The target is the adaptor protein ClpS core domain-containing protein from Mesangiospermae.

Target sequence: MHSSPPRNLQYQDRRKSQKRKSKKMAPPYRVILHNDNFNKREYVVQVLMKVIPGMTVDNAVNIMQEAHINGLAVVIVCAQADAEQHCMQLRGNGLLSSVEPDGGGC

Starting nanobody sequence: QVQLQESGGGLVQPGGSLRLSCAASGLTDDDGIDSWYRQAPGKERELVATTFSGIGITQYADSVKGRFTISRDNAKNTVSLQMNSLKPEDTAVYYCNLLQLDDDSYSEYWGQGTQVTVSS

The two are predicted to dock like this:
Amino acid sequence: MHSSPPRNLQYQDRRKSQKRKSKKMAPPYRVILHNDNFNKREYVVQVLMKVIPGMTVDNAVNIMQEAHINGLAVVIVCAQADAEQHCMQLRGNGLLSSVEPDGGGC
Amino acid sequence: QVQLQESGGGLVQPGGSLRLSCAASGLTDDDGIDSWYRQAPGKERELVATTFSGIGITQYADSVKGRFTISRDNAKNTVSLQMNSLKPEDTAVYYCNLLQLDDDSYSEYWGQGTQVTVSS
Repeated sequence: MHSSPPRNLQYQDRRKSQKRKSKKMAPPYRVILHNDNFNKREYVVQVLMKVIPGMTVDNAVNIMQEAHINGLAVVIVCAQADAEQHCMQLRGNGLLSSVEPDGGGC
Repeated sequence: QVQLQESGGGLVQPGGSLRLSCAASGLTDDDGIDSWYRQAPGKERELVATTFSGIGITQYADSVKGRFTISRDNAKNTVSLQMNSLKPEDTAVYYCNLLQLDDDSYSEYWGQGTQVTVSS
């Protein structure tokens, strides 16, 4: 059990309006970016902005640097199908990415 | 002290063209990510264009694709936005933005803004 969550990782919530709970209650998944030592930092930022909807330049830079510093970073939290699509697109552009259930059971 | 200075704004008729420039002073020749943003009255600031000069890639908001072109002159530390086929919807204050990437951090700089008005 984690004694405390990272400052913004577990509380990064991009879920949609609560008015659609019964029809859109899919378990959330997180898309992870892993550090790599072969892509230029500008390229990582560019790919994040190209692939992830609503990605800002600031957020992309933060995600890239968080992955560099901590070994990984959460890119986005969304429904499983969307998360798998984003992961495939990130990997198709040469980045290291994975998907896992969000929330970790705690 | 890093400063960004926009120029080139003004009043133009629909269908016209303007070229904005953003001159940087007080910085080294480190690589950075240059962007143009705009903010219309009563609206939030929105990203218009970005150039990743270190990898030679540019990106644009859908609303300006095919009409606007961002470019950087590294010798002059100047980023430009060529705006063609201007529409009333392009009326806004335009801001240049620079993110300079260091090893484990970045610095962000903004210009003061330049007004673009597209009106008959």

Every structure and outcome here is a computational prediction rather than a laboratory measurement.

## Step 1

Does mutating the binder with F52K and E108Y raise, lower or preserve predicted binding?

It lowers it sharply, so the starting nanobody remains the working design. The binder's F52, in CDR2, lies against the target's helical residues V45, Q46 and M49, while E108, in CDR3, sits near the like-charged target D58. The mutant cannot be placed reliably. Burying lysine's charge may cost more than tyrosine gains by removing that repulsion.

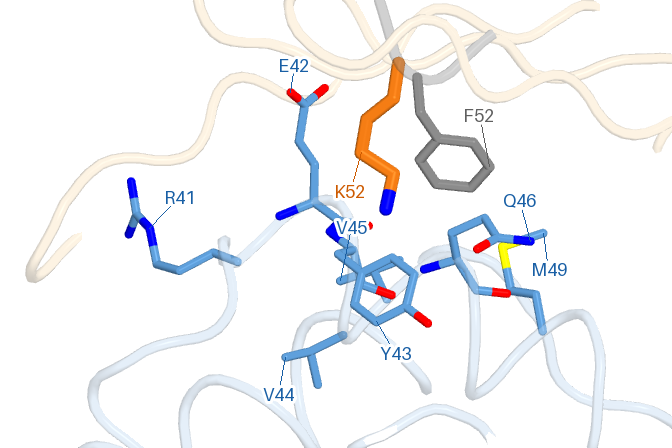
F52K overlaid on the earlier pose, with the old side chain gray, the new one orange and target residues, including V45, Q46 and M49, blue. Only one of the repeated predictions is pictured each time, with dashes for its possible hydrogen bonds; a bond that most other predictions lack is treated as absent in the text.

## Step 2

How do F52N and L99H affect recognition of the target?

Predicted recognition suffers badly, and both are dropped. In the working design, CDR3's L99 touches target V57 and V61, and F52 covers the patch around target V45. No dependable pose emerges for the mutant. Both replacements are more polar, which plausibly suits these greasy surfaces poorly.

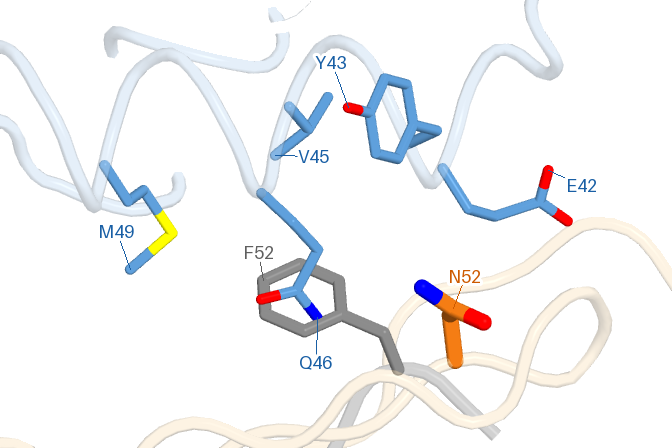
F52N beside target V45, Q46 and M49.

## Step 3

In which direction do F52Y and D102R shift affinity?

Steeply downward, by prediction, so the working design stands. Tyrosine adds a hydroxyl to the ring resting on target V45, Q46 and M49. Arginine reverses the charge of CDR3's D102, whose backbone hydrogen-bonds to target R41. The mutant's placement is uncertain; a crowded hydroxyl or repulsion between the arginines could be responsible.

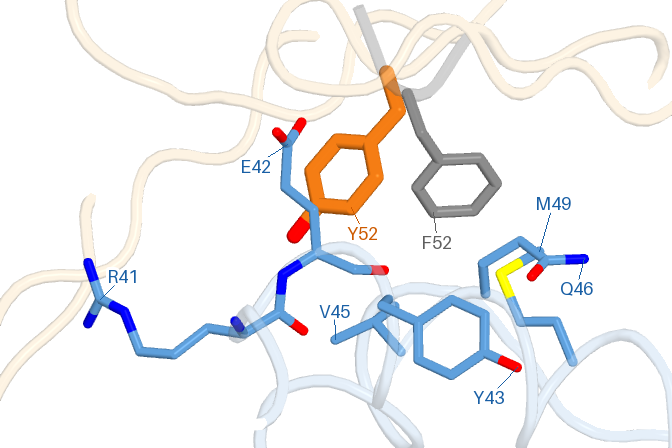
F52Y overlaid on the earlier pose, near target V45, Q46 and M49.

## Step 4

What is the verdict on I55S with D102V: tighter, looser or the same binding?

Much looser in the model, and neither is kept. The binder's I55, in CDR2, nestles among target K40, E42, Y43 and Q46, and small, polar serine would probably leave that space unfilled. Without a trustworthy pose, it is unknown whether V102 retains the backbone bond to target R41.

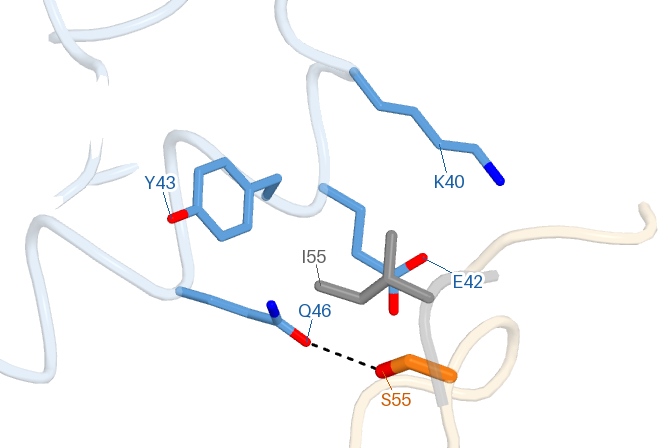
I55S among target K40, E42, Y43 and Q46.

## Step 5

Can S53N with I55V be regarded as beneficial for engaging the target?

No, the pair is predicted to be detrimental and is set aside. Binder position 53 only grazes target E42, before and after. The shorter V55 keeps target K40 and Y43 but loses E42 and Q46. Elsewhere, binder G54 and D103 gain backbone hydrogen bonds to target K40 and H68, and binder I57 reaches target Y43. These gains apparently fail to offset the thinner packing at 55.

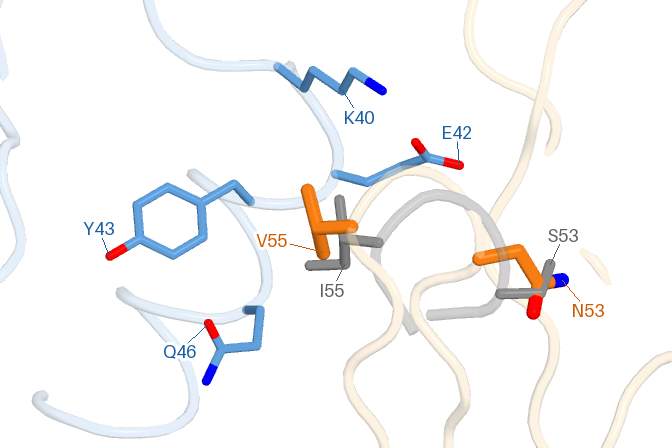
I55V and S53N with target K40, E42, Y43 and Q46.

## Step 6

Is there any binding penalty from L101I and S105L?

Yes, a large predicted penalty, so both are discarded. In CDR3, L101 leans on target R41 and V61, and S105 makes a backbone hydrogen bond to target Q65. The mutant finds no convincing position. Isoleucine branches closer to the backbone than leucine, and L105 adds bulk, so either might distort the loop.

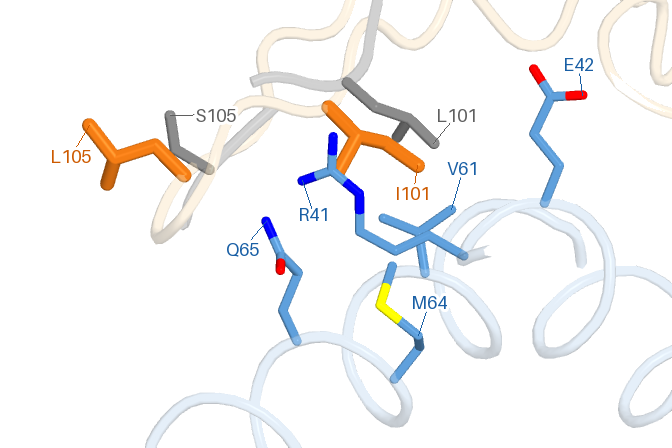
L101I and S105L near target R41, V61 and Q65.

## Step 7

Do L101V and Y106V raise, lower or preserve binding?

They greatly lower computed binding, leaving the working design unchanged. Binder L101 contacts target R41 and V61, and Y106, also in CDR3, contacts target V61 and N62. Shortening both could leave the target's V61 poorly covered, but the new complex is too uncertain to show this or to assign blame.

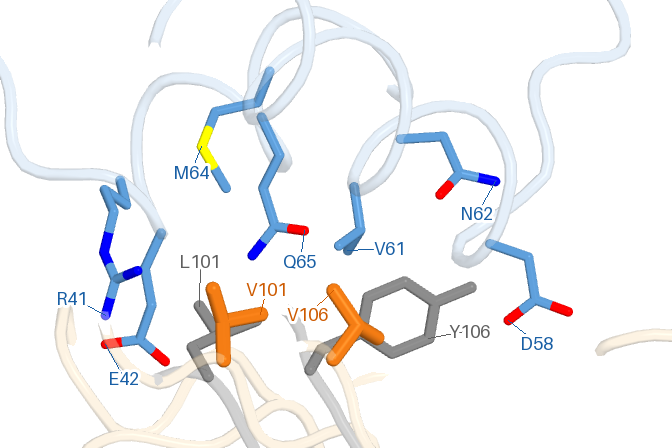
L101V and Y106V overlaid on the earlier pose, near target R41, V61 and N62.

## Step 8

What happens to recognition with F52Y and D102N?

It is predicted to suffer severely, and the pair is rejected. Neither the ring's packing around target V45 nor the backbone bond to target R41 can be assessed, as the pose is unreliable. Asparagine is neutral, so the repulsion proposed in step 3 cannot apply. Suspicion falls on the shared tyrosine, although both steps also remove the binder's D102.

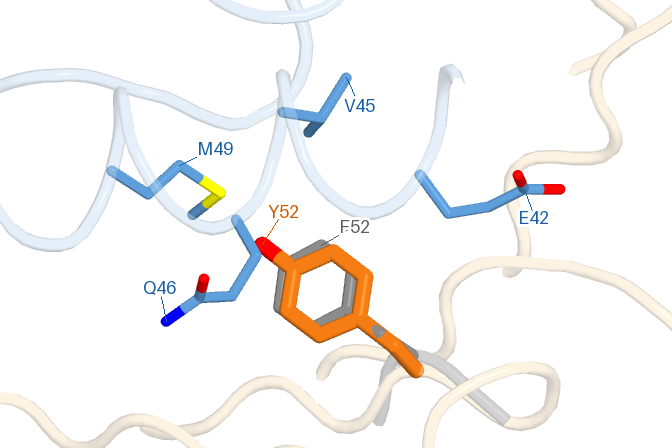
F52Y beside target E42, V45, Q46 and M49.

## Step 9

Which way do I33Y and D102R move affinity?

Downward; predicted affinity drops a long way, and neither carries forward. The binder's I33, in CDR1, meets target V45 in a simple aliphatic contact. Tyrosine may be too large there, and R102 again brings positive charge toward target R41. With no credible pose, both explanations remain inferences.

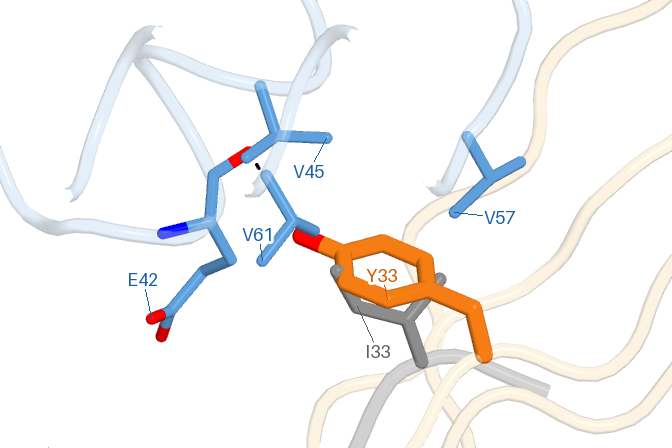
I33Y with target E42, V45, V57 and V61.

## Step 10

Is binding tighter, looser or the same with I57F and S105K?

Far looser, as modelled, so the working design holds. CDR2's I57 rests on target Q46, and S105 bonds through its backbone to target Q65. A rigid ring and a long, charged chain could each disturb these contacts, but the mutant's arrangement is unresolved and reveals no cause.

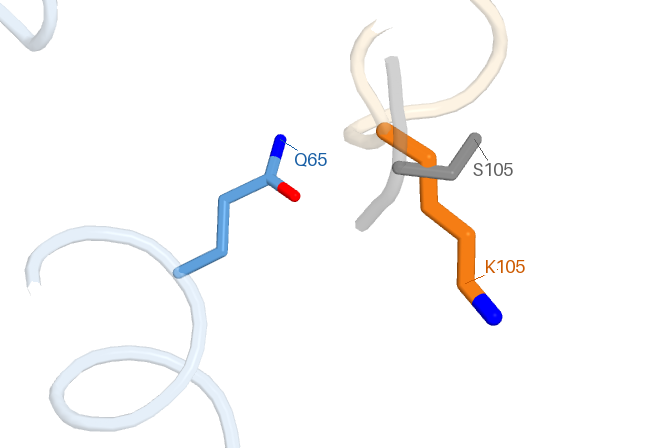
S105K overlaid on the earlier pose, beside target Q65.

## Step 11

Are L99I and Y106V beneficial for engaging the target?

Yes, they are predicted to be beneficial, and both enter the working design. Binder I99 keeps target V61 but gives up V57, while V106 touches target V61 and Q65 instead of V61 and N62. Compact, branched side chains may fit this helix better.

Binder G54 and D103 also gain backbone hydrogen bonds to target K40 and H68. In exchange, F52 leaves target M49, L101 leaves target V61, and Q59 loses its hydrogen bond to the backbone of target Q46. Y106V also appears in step 7, so a mutation cannot be judged from one pairing.

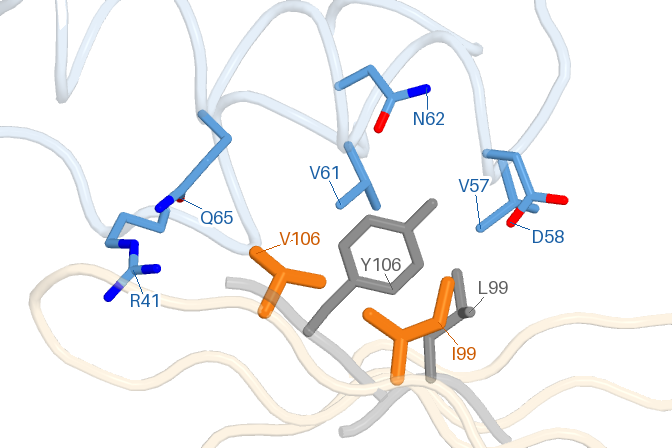
Y106V and L99I near target V57, V61, N62 and Q65.

## Step 12

Do I57S and D104H carry a binding penalty?

None is predicted, and no bonus either, so they are not adopted. Binder I57's packing on target Q46 fades to a glancing touch, as does D104's backbone bond to target Q65. Binder D103 gains a salt bridge with target R41. That may compensate, or the weakened contacts may matter little.

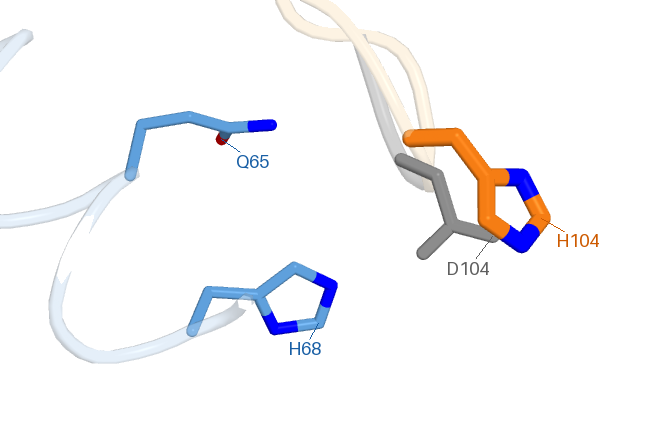
D104H beside target Q65 and H68.

## Step 13

Is binding raised, lowered or preserved by F52H and I57H?

Predicted binding is lowered drastically, and both are left behind. The working design's F52 now sits against target E42, V45 and Q46, with I57 also on target Q46. The mutant has no well-defined pose. Histidine is aromatic but smaller and more polar than phenylalanine, so a ring alone may not suffice at 52.

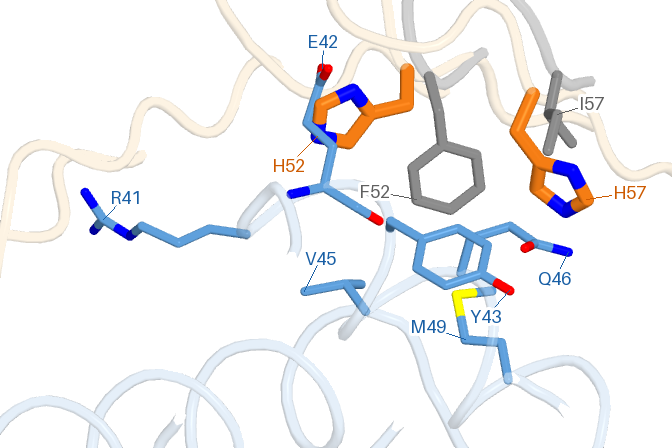
F52H and I57H overlaid on the earlier pose, near target E42, V45 and Q46.

## Step 14

How well does the binder recognise the target after I57R and V106M?

Modelled recognition suffers greatly, so the working design stays. Binder position 57 switches from target Q46 to Y43, and M106 meets target D58 and V61 instead of V61 and Q65. Binder I33, F52 and Q59 gain contacts with target E42, M49 and Q46, but D103 loses its bond to target H68. The longer side chains may shift the binder out of its better fit.

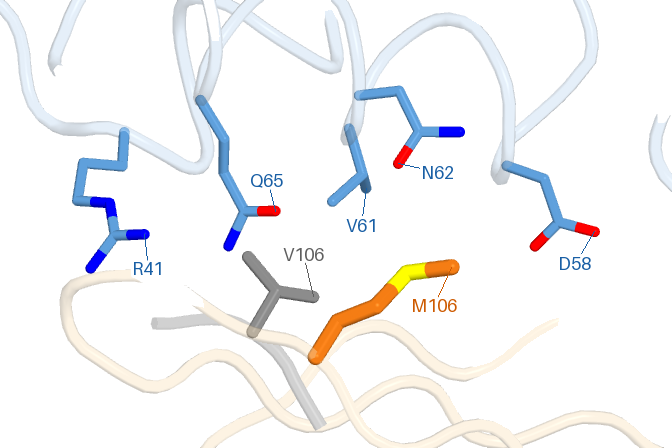
V106M near target D58, V61 and Q65.

## Step 15

Where does affinity go with D29S and V106A?

Downward; it is expected to drop, and neither is retained. Binder position 29, in CDR1, has no consistent contact in either form. A106 only brushes target V61 and Q65, where valine fits closely, and binder L101 loses target M64. Alanine is probably too small, though an indirect effect of D29S remains possible.

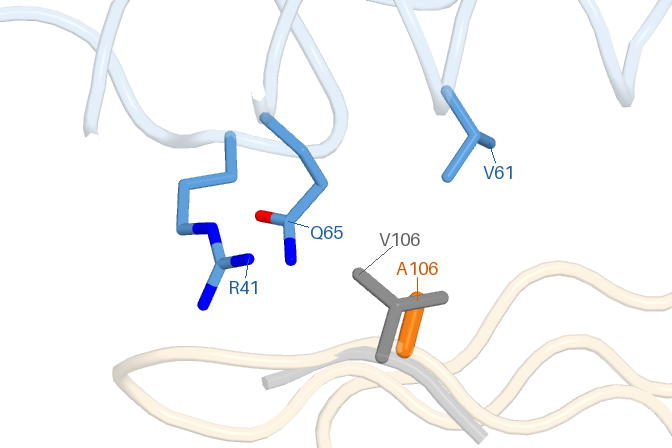
V106A with target R41, V61 and Q65.

## Step 16

Do D102W and D103E make binding tighter, looser or the same?

Tighter, by prediction, and both join the working design. Binder positions 102 and 103 keep their backbone hydrogen bonds to target R41 and H68, so the contacts do not explain the gain. Such bonds can survive a large change of side chain. The new residues might favor the loop's bound shape, but neither can be credited alone.

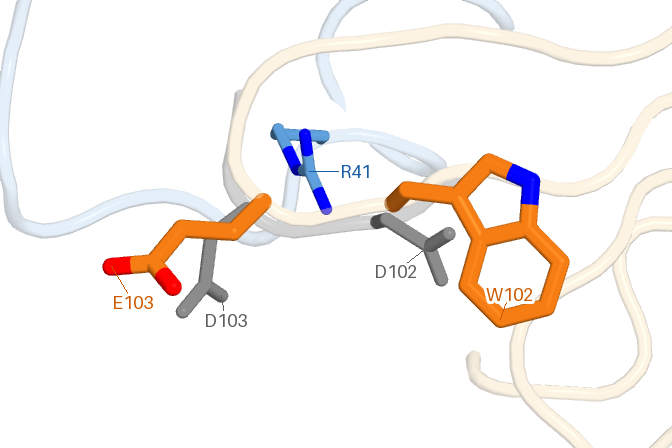
D103E and D102W beside target R41.

## Step 17

Would I57S with L101R count as beneficial for engagement?

No, the pair is predicted to be highly detrimental and is dropped. Binder L101 lies against target R41, E42 and M64, with a backbone bond to R41. The mutant docks differently: R101 touches target H34 and forms a salt bridge with target E100, while position 57 trades target Q46 for a hydrogen bond to target E84. Since I57S is tolerated in step 12, the likelier culprit is arginine repelling the target's R41.

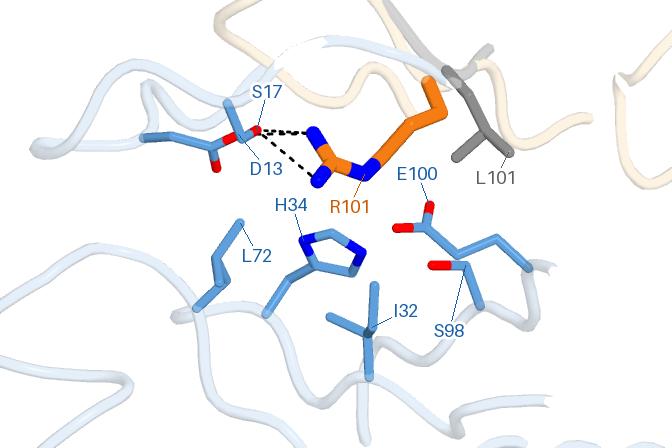
L101R, with the old binder overlaid on the new pose, near target H34 and E100.

## Step 18

Is there a cost to binding from L101E and W102Y?

Yes, a heavy computed penalty, and neither is kept. Binder L101 and W102 both make backbone bonds to target R41, but the mutant cannot be positioned with confidence. Glutamate might seem a good partner for that arginine, yet it removes hydrophobic surface from target M64 and brings like charge near target E42, which could explain the loss.

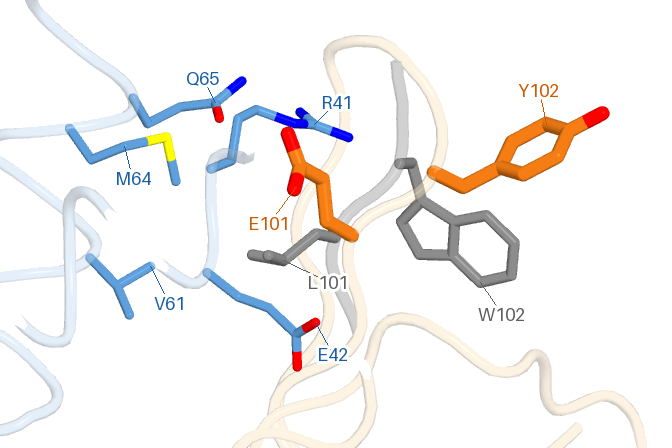
L101E and W102Y overlaid on the earlier pose, near target R41, E42 and M64.

## What the target wants

The best design carries L99I, D102W, D103E and Y106V. It is predicted to bind far better than the starting nanobody, with a confidently modelled interface.

Final sequence: QVQLQESGGGLVQPGGSLRLSCAASGLTDDDGIDSWYRQAPGKERELVATTFSGIGITQYADSVKGRFTISRDNAKNTVSLQMNSLKPEDTAVYYCNLIQLWEDSVSEYWGQGTQVTVSS

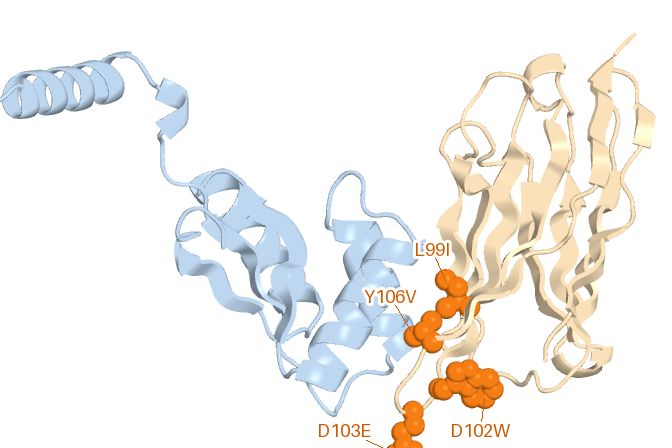
The final complex, with the target pale blue, the binder pale orange and the side chains that differ from the start as orange spheres.

Along the target's K40 to Q46 stretch, the predictions favor hydrophobic binder residues: I33 on target V45, F52 across E42, V45 and Q46, and I55 among K40, E42, Y43 and Q46. Binder I57 appears less demanding, as serine is tolerated in one pairing, although every variant with a larger residue there fares much worse.

Around the target's V61, they favor compact, branched side chains at binder positions 99 and 106, with leucine at 101 reaching target R41, E42 and M64. Binder G54 and residues 101 to 104 supply backbone hydrogen bonds, and W102 with E103 is the preferred pair among those tried.

The predictions argue against polar replacements at binder 52, shorter ones at 55, charge or branching near the backbone at 101, and alanine or methionine at 106. Because all mutations come in pairs, these single-position preferences remain inferences.